Engineer: An arginine stands out on one of the strands at this site, near a helical patch bearing leucine and isoleucine. The target is a putative quinol monooxygenase from Bacillaceae, and the binder is an 88-residue minibinder.

Target sequence: MKYGLYGKLVAAEGKRTQLAEIMTNVASFMNEVEGCELYIVNQTDEEPDAICVFEVWKDAEAHQSSLSLETTRNLIAQAKPILEDVQRIHTLETVAGKGIN

Starting binder: GKYLSKEEIKKVAKKILEKYAKEAEKAKTDKEENKIGDKEQKELEKVYKKNGLKVKSPDPDDEDGELYFYPFLLKMFGHKALLKLFDQ

Modelled complex:
């Protein structure tokens, strides 16, 4: 069953633009990750420090294994100094969606 | 001295991670797993404060910042992935 994730990354004050740039690179890299089916990076004026991410993966193992990738670790290292909090809002069983297989 | 060494703190942090990994294996919902991650973060922060370390130090050159970041990795990737990273 497809593994869906809705998460929120909270940047340090004044650092959301930098975090969004890092997350844009993360999303671009996911084009190279076979098990990743959807990776959408979002922001809203109502939460000026937050980046919200929608993800769909082939399965939970594919998502877990992405941490082992050198490119993923490098992008995480870039986020580390400006990241204040992480919230996993929902882990989801993805039933259907336009734009995914 | 009064404070644990950095190596001793890393060992304590790993024990904390392993403790919460066992709890997370039993979690049935995301809400339960998130609560376990929050408990781990608070426990790690107490260890840092008890040993005179800054809890929120996002400086990339700060070696101690890596240990602070582990609860975020737990929330992102889960305990299985994080434990595998420690095994090298």
């Amino acid at each position: 069953m497809k593994y869906g994730l809705y998460g929120k990354l909270v940047a340090a004050e004044g650092k959301r633009t930098q975090l969004a740039e890092i997350m844009t690179n993360v999303a671009s890299f996911m084009n190279e990750v076979e098990g990743c089916e959807l990776y959408i990076v979002n922001q809203t004026d109502e939460e000026p420090d937050a980046i919200c991410v929608f993800e769909v993966w082939k399965d939970a193992e594919a998502h877990q294994s992405s941490l082992s990738l050198e490119t993923t670790r490098n992008l995480i290292a870039q986020a580390k100094p400006i990241l204040e909090d992480v919230q996993r809002i929902h882990t989801l069983e993805t039933v259907a969606g336009k734009g995914i297989n | 001295g009064k404070y644990l060494s950095k190596e001793e703190i890393k060992k304590v942090a790993k024990k904390i991670l392993e403790k919460y990994a066992k709890e997370a294996e039993k979690a049935k919902t995301d809400k339960e797993e998130n609560k376990i991650g929050d408990k781990e973060q608070k426990e790690l922060e107490k260890v840092y404060k008890k040993n005179g370390l800054k809890v929120k130090s996002p400086d990339p050159d700060d070696e101690d910042g890596e240990l602070y970041f582990y609860p975020f990795l737990l929330k992102m990737f889960g305990h299985k992935a994080l434990l595998k990273l420690f095994d090298q």

Analyst: Every structure and binding change here is a computed prediction, not a measurement. At the start, the binder's helix 2 hydrogen-bonds to the backbone of that arginine, target Arg88, and to target Thr91. Binder helix 3 spans the target's strand and helices, while helix 4 rests against the helical side.

Engineer: What does p.Pro58Glu do in the binder's loop?

Analyst: It is predicted to be harmless, with no gain. The proline grazes target Lys80 and Pro81, and the glutamate grazes only Pro81. Binder Pro60 also loses its packing against target Pro81, which suggests that contact is dispensable. The starting binder remains the best design so far.

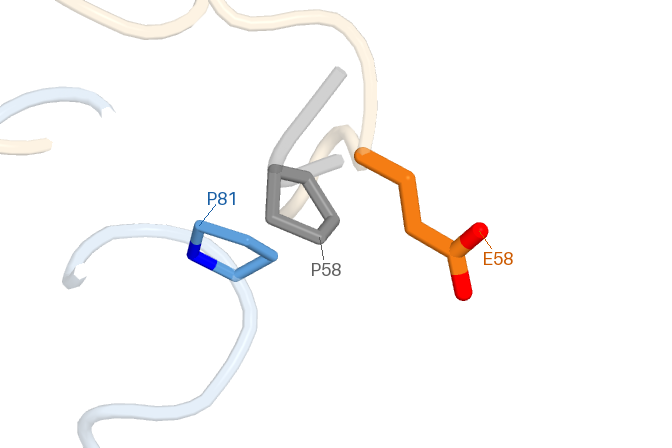
Replacement p.Pro58Glu near target Pro81, with the old side chain gray, the new one orange and target residues blue. Only one of the repeated predictions is pictured each time, with dashes for its possible hydrogen bonds; the text follows the consensus of the predictions, so the two can differ.

Engineer: And p.Glu66Met, in helix 3?

Analyst: Predicted binding is essentially unchanged, so it is not kept. The glutamate only brushes target Lys80, and the methionine finds no lasting partner. Binder Pro60 again comes off target Pro81.

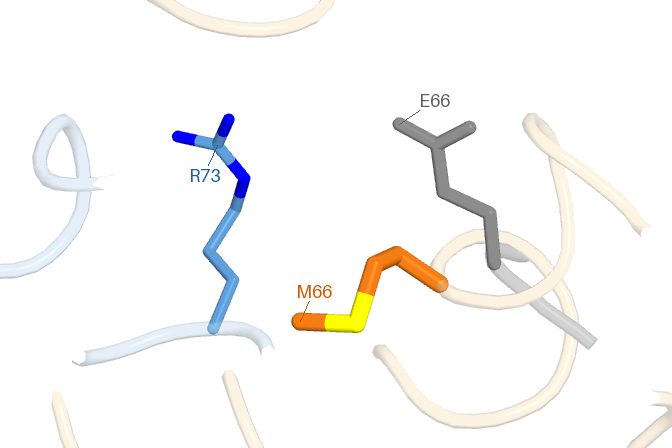
Replacement p.Glu66Met, with target Arg73.

Engineer: Suppose p.Lys31Glu, in helix 2, accompanies p.Pro58Glu.

Analyst: The pair is predicted to be harmless, and is left behind. Neither side chain at binder position 31 engages the target steadily, and Glu58 just skims target Pro81. Binder Glu66 gains a salt bridge to target Arg73, while binder Pro60 and Ala81 lose their packing against target Pro81 and Leu67, respectively. These changes may offset each other.

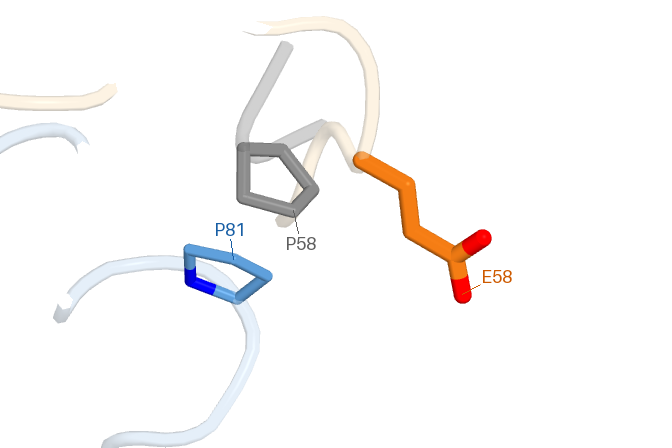
Replacement p.Pro58Glu in the double mutant, with target Pro81.

Engineer: How does p.Phe77Leu fare in helix 3?

Analyst: Predicted binding is reduced. The phenylalanine lies against target His63, Leu67 and Ile76, whereas the leucine mutant cannot be placed reliably on the target. Leucine is still hydrophobic, so the ring's size or flat shape probably matters.

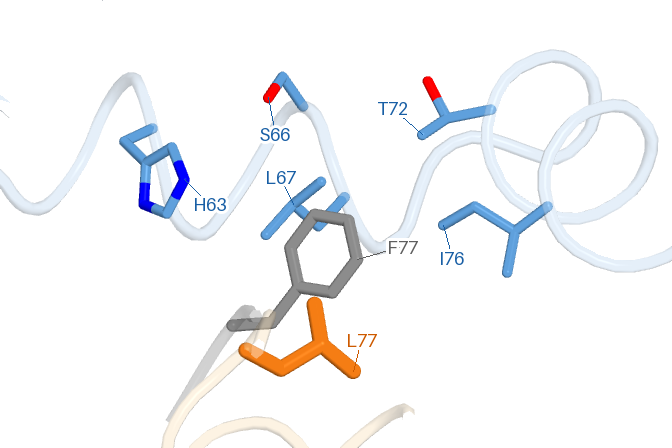
Replacement p.Phe77Leu among target His63, Leu67 and Ile76.

Engineer: What about p.Asp59Val together with p.Phe77Ser?

Analyst: That mutant is predicted to be harmful, and its binding position is uncertain. Binder Asp59, in the loop, has no steady contact to lose, while a small polar serine would leave the patch under binder Phe77 poorly covered. That fits the leucine result, though the two replacements are not separated here.

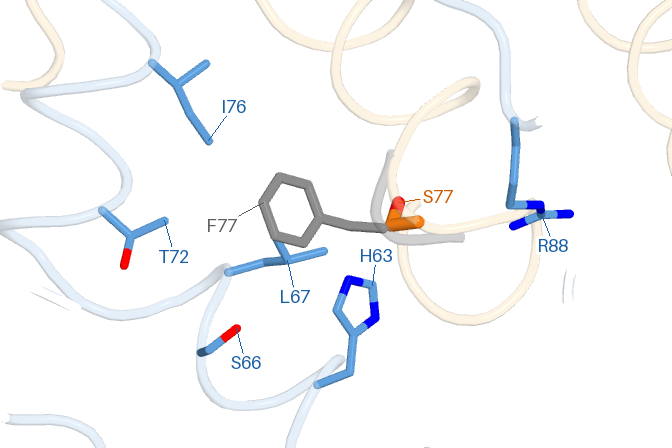
Replacement p.Phe77Ser, with target His63, Leu67, Ile76 and Arg88.

Engineer: What comes of p.Val55Leu in the loop?

Analyst: It leaves predicted binding about the same. Neither side chain stays in touch with the target. Binder Pro60 slips off target Pro81 and binder Leu85 off target Arg73, at no evident cost. The starting binder stays.

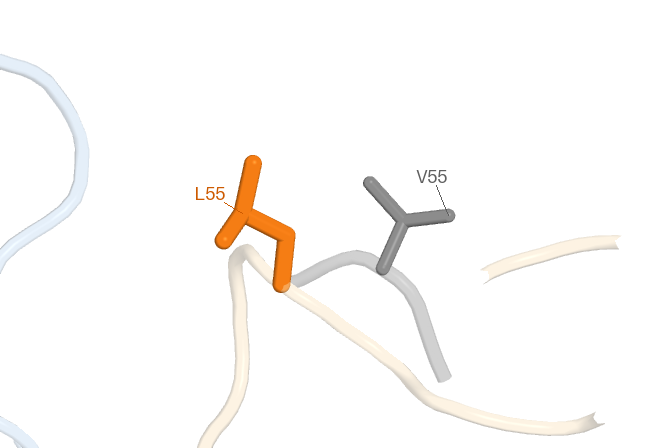
Replacement p.Val55Leu, with no target residue near enough to draw.

Engineer: And p.Gln41Lys in helix 2 with p.Leu85Ile in helix 4?

Analyst: Together they are predicted to be harmless, and neither is kept. Binder position 41 has no steady partner either way. Binder Leu85 packs against target Arg73, whereas Ile85 meets target Leu67, plausibly an even trade.

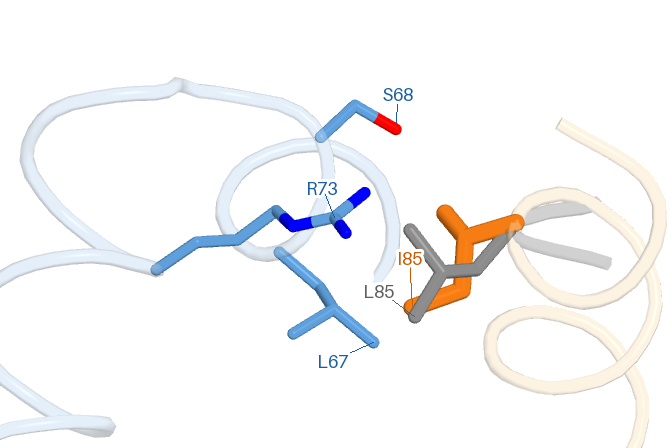
Replacement p.Leu85Ile beside target Leu67, Ser68 and Arg73.

Engineer: What happens with p.Glu33Lys, in helix 2, plus p.Val55Leu?

Analyst: Predicted binding is improved, and this mutant becomes the best design so far. Binder Glu33 hardly reaches target Arg88, but Lys33 packs against it despite their like charges. The binder shifts: its Asp30 gains a salt bridge to that arginine, and its Asn34 packs against the arginine and hydrogen-bonds to target Gln87. In exchange, binder Phe69 and Phe77 leave target Ile76, and binder Lys75 loses its salt bridge to target Asp85.

The closer fit around the arginine may outweigh the repulsion. Binder Leu55 still has no steady contact and is neutral alone, which points to the lysine, although it might need the leucine alongside.

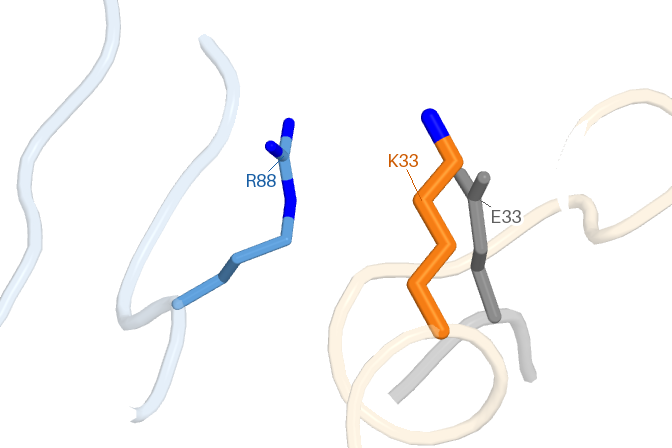
Replacement p.Glu33Lys next to target Arg88.

Engineer: On that design, what does p.Pro58Ile do?

Analyst: It is predicted to be harmful. The isoleucine packs against target Pro81, which the proline only grazes, but the binder moves. Its Asp62 loses a backbone hydrogen bond to target Lys80, and its Glu66 and Tyr70 leave target Ile76. Binder Phe69, Leu73 and Lys75 pick up target Ile76, Leu67 and Asp85, respectively, apparently without making up the difference.

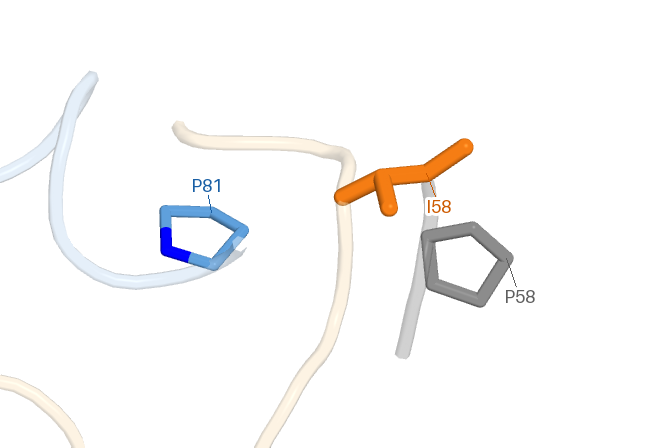
Replacement p.Pro58Ile beside target Pro81.

Engineer: And p.Pro58Glu on that same background?

Analyst: Here it is predicted to be helpful, and it joins the best design so far. The glutamate gives up the proline's light touch on target Pro81 and has no steady partner, so the effect seems indirect. Binder Tyr68 gains a hydrogen bond to the backbone of target Leu83, while binder Phe69 and Lys75 recover target Ile76 and Asp85. Binder Tyr70, Leu73 and Lys75 lose packing against target Ile76, Leu75 and Arg88, respectively. This replacement is neutral in the starting binder, so its value appears to depend on its surroundings.

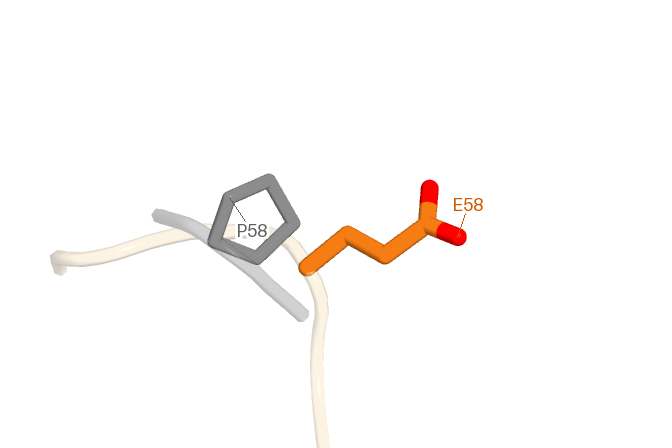
Replacement p.Pro58Glu, with no target residue within drawing range.

Engineer: How about p.Ala81Ile in helix 4?

Analyst: Predicted binding is sharply reduced. The alanine sits lightly by target Gln64 and Leu67, whereas the isoleucine packs against target Thr72. Binder Phe77 loses target His63, binder Asp38 loses its hydrogen bond to target Gln87, and the backbone of binder Met76 switches from target Arg88 to His63. Although binder Lys84 gains target Leu69, the branched side chain probably disturbs the wider fit.

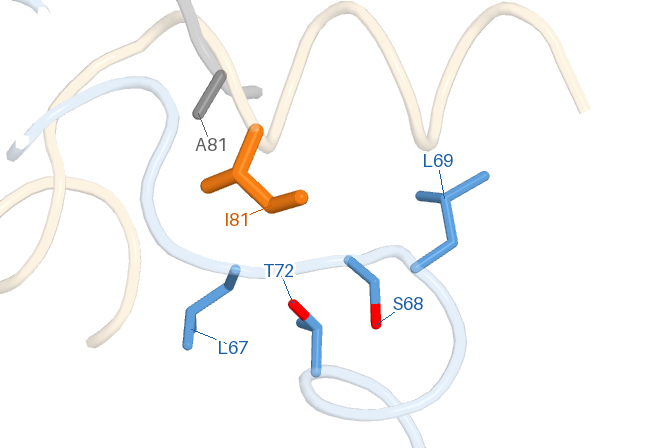
Replacement p.Ala81Ile, with target Leu67, Leu69 and Thr72.

Engineer: What do p.Tyr68Leu and p.Phe72His do together in helix 3?

Analyst: They are predicted to be harmful. Leucine has no hydroxyl, and the tyrosine's hydrogen bond to the backbone of target Leu83 disappears. Histidine keeps the phenylalanine's contacts with target Leu83, Asp85 and Val86, but loses Glu84 and is more polar. Either replacement could be responsible.

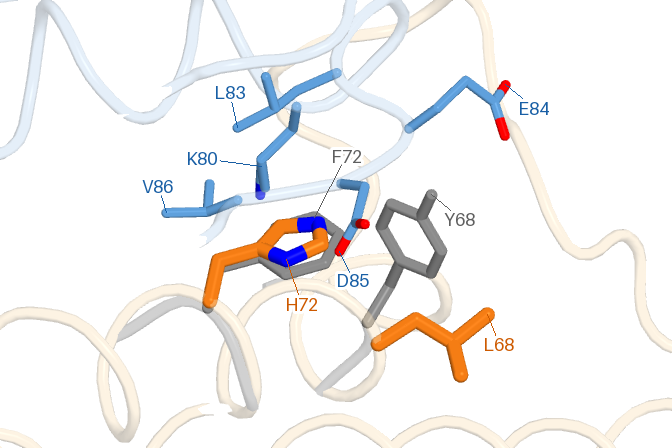
Replacements p.Tyr68Leu and p.Phe72His, with target Lys80 and Leu83 through Val86.

Engineer: What does p.Ala81Lys give?

Analyst: Reduced predicted binding. The lysine reaches further than alanine, hydrogen-bonding to the backbone of target Leu67 and packing against target Leu67 and Leu69. Binder Tyr70 and Lys75 also regain packing. However, binder Tyr68 loses target Leu83, binder Phe69 loses target Ile76, and the backbone of binder Met76 again swaps target Arg88 for His63. Both larger residues bring that swap, suggesting that binder position 81 should stay small.

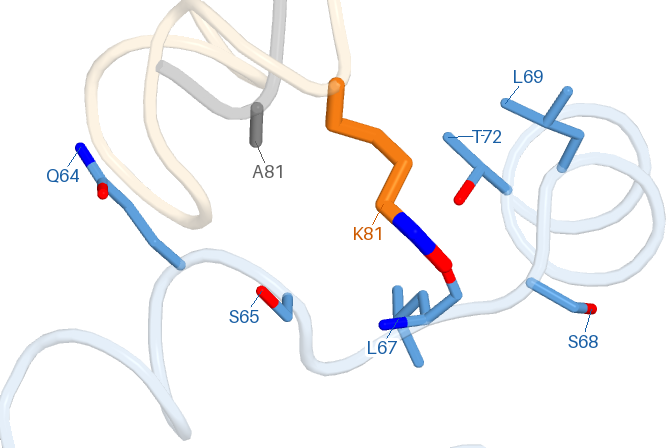
Replacement p.Ala81Lys among target Gln64, Leu67, Leu69 and Thr72.

Engineer: And p.Ala21Leu, in helix 1?

Analyst: This replacement is predicted to be helpful, and is carried into the best design so far. Neither residue has a lasting target contact, so the contacts do not explain the gain. Better packing within the binder is one possibility.

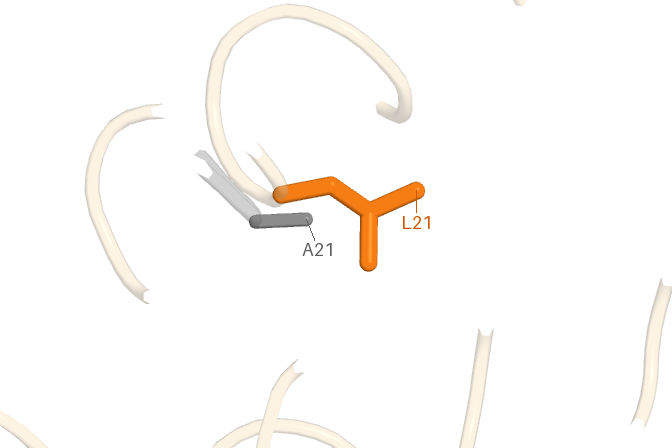
Replacement p.Ala21Leu, with no target residue close enough to show.

Engineer: What is the effect of p.Asp30Tyr in helix 2?

Analyst: It is predicted to be very harmful. The aspartate forms a salt bridge with target Arg88, hydrogen-bonds to the side chain and backbone of target Thr91, and packs against both residues and target His90. The mutant has no trustworthy bound arrangement. A bulky neutral ring presumably cannot reproduce that compact, charged network.

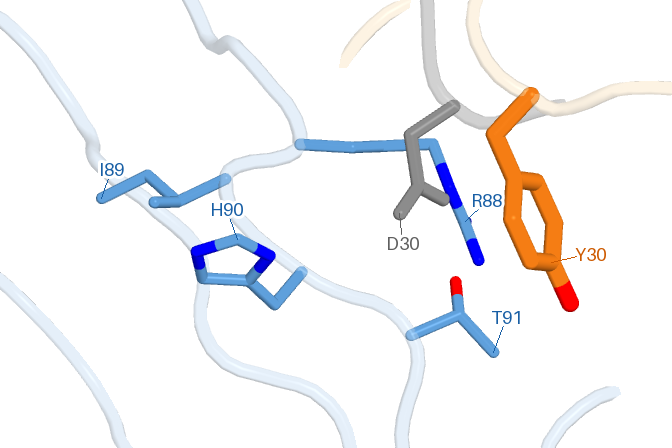
Replacement p.Asp30Tyr, with target Arg88, Ile89, His90 and Thr91.

Engineer: Suppose p.Asn34Ser in helix 2 comes with p.Met76Tyr in helix 3.

Analyst: Predicted binding is greatly reduced. The shorter serine loses the asparagine's hydrogen bonds and packing with target Gln87 and Arg88, and binder Asp30 loses target Arg88 and His90. The methionine packs against target Val86 and Arg88. The tyrosine keeps Val86 and the backbone bond to Arg88, reaches target Leu5 and Leu9, and hydrogen-bonds to target Glu55. Binder Leu85 also gains target Leu67. The losses on helix 2 may dominate, but neither replacement is isolated.

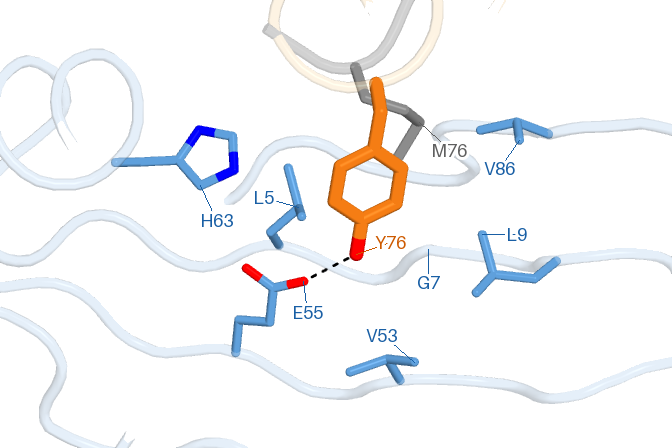
Replacement p.Met76Tyr among target Leu5, Leu9, Glu55 and Val86.

Engineer: And p.Met76Asp by itself?

Analyst: That is predicted to be severely harmful, with no dependable placement on the target. The methionine lies against target Val86 and Arg88. Aspartate might seem a match for the arginine, but it probably puts a short, charged group where a long nonpolar one fits.

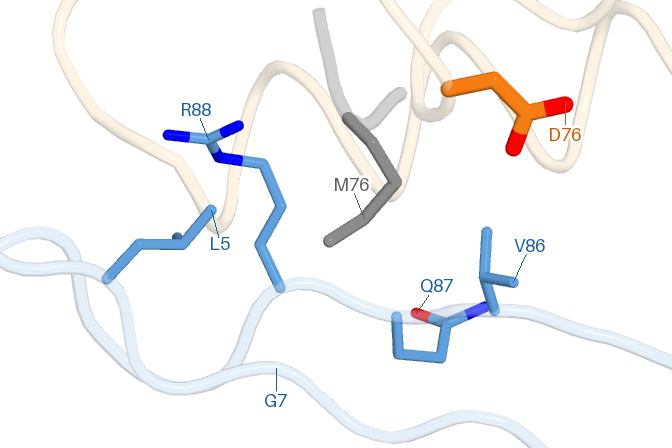
Replacement p.Met76Asp, with target Leu5, Val86, Gln87 and Arg88.

Engineer: Which design comes out best overall?

Analyst: The one carrying p.Ala21Leu, p.Glu33Lys, p.Val55Leu and p.Pro58Glu, whose predicted binding is greatly improved over the start, with a confidently modelled interface.

Final binder: GKYLSKEEIKKVAKKILEKYLKEAEKAKTDKEKNKIGDKEQKELEKVYKKNGLKLKSEDPDDEDGELYFYPFLLKMFGHKALLKLFDQ

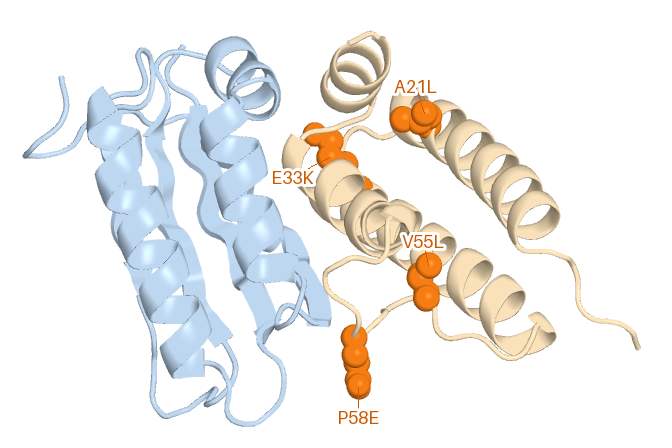
The final complex, with the target pale blue, the binder pale orange and side chains that differ from the start as orange spheres.

Engineer: So what does this target want from a binder?

Analyst: The predictions favor a polar grip on the target strand from Gln87 to Thr91, centered on Arg88. On the binder, that means a compact acid at position 30, an amide at 34 and, probably, lysine at 33.

Along binder helix 3, they favor large hydrophobic side chains: Phe69 and Phe72 around target Leu83, Leu73 over target Leu67 and Ile76, Met76 on target Val86, and Phe77 against target His63 and Leu67. Binder Tyr68 bonds to the target backbone, while binder Lys56 and Lys75 pair with target Glu84 and Asp85. Binder Leu21 and Glu58 appear to help indirectly, the latter only in a suitable background.

The predictions argue against bulk at binder positions 30 and 81, a smaller residue at 77, aspartate at 76 and isoleucine at 58. A new local contact seems worth little here if it unsettles the rest of the interface.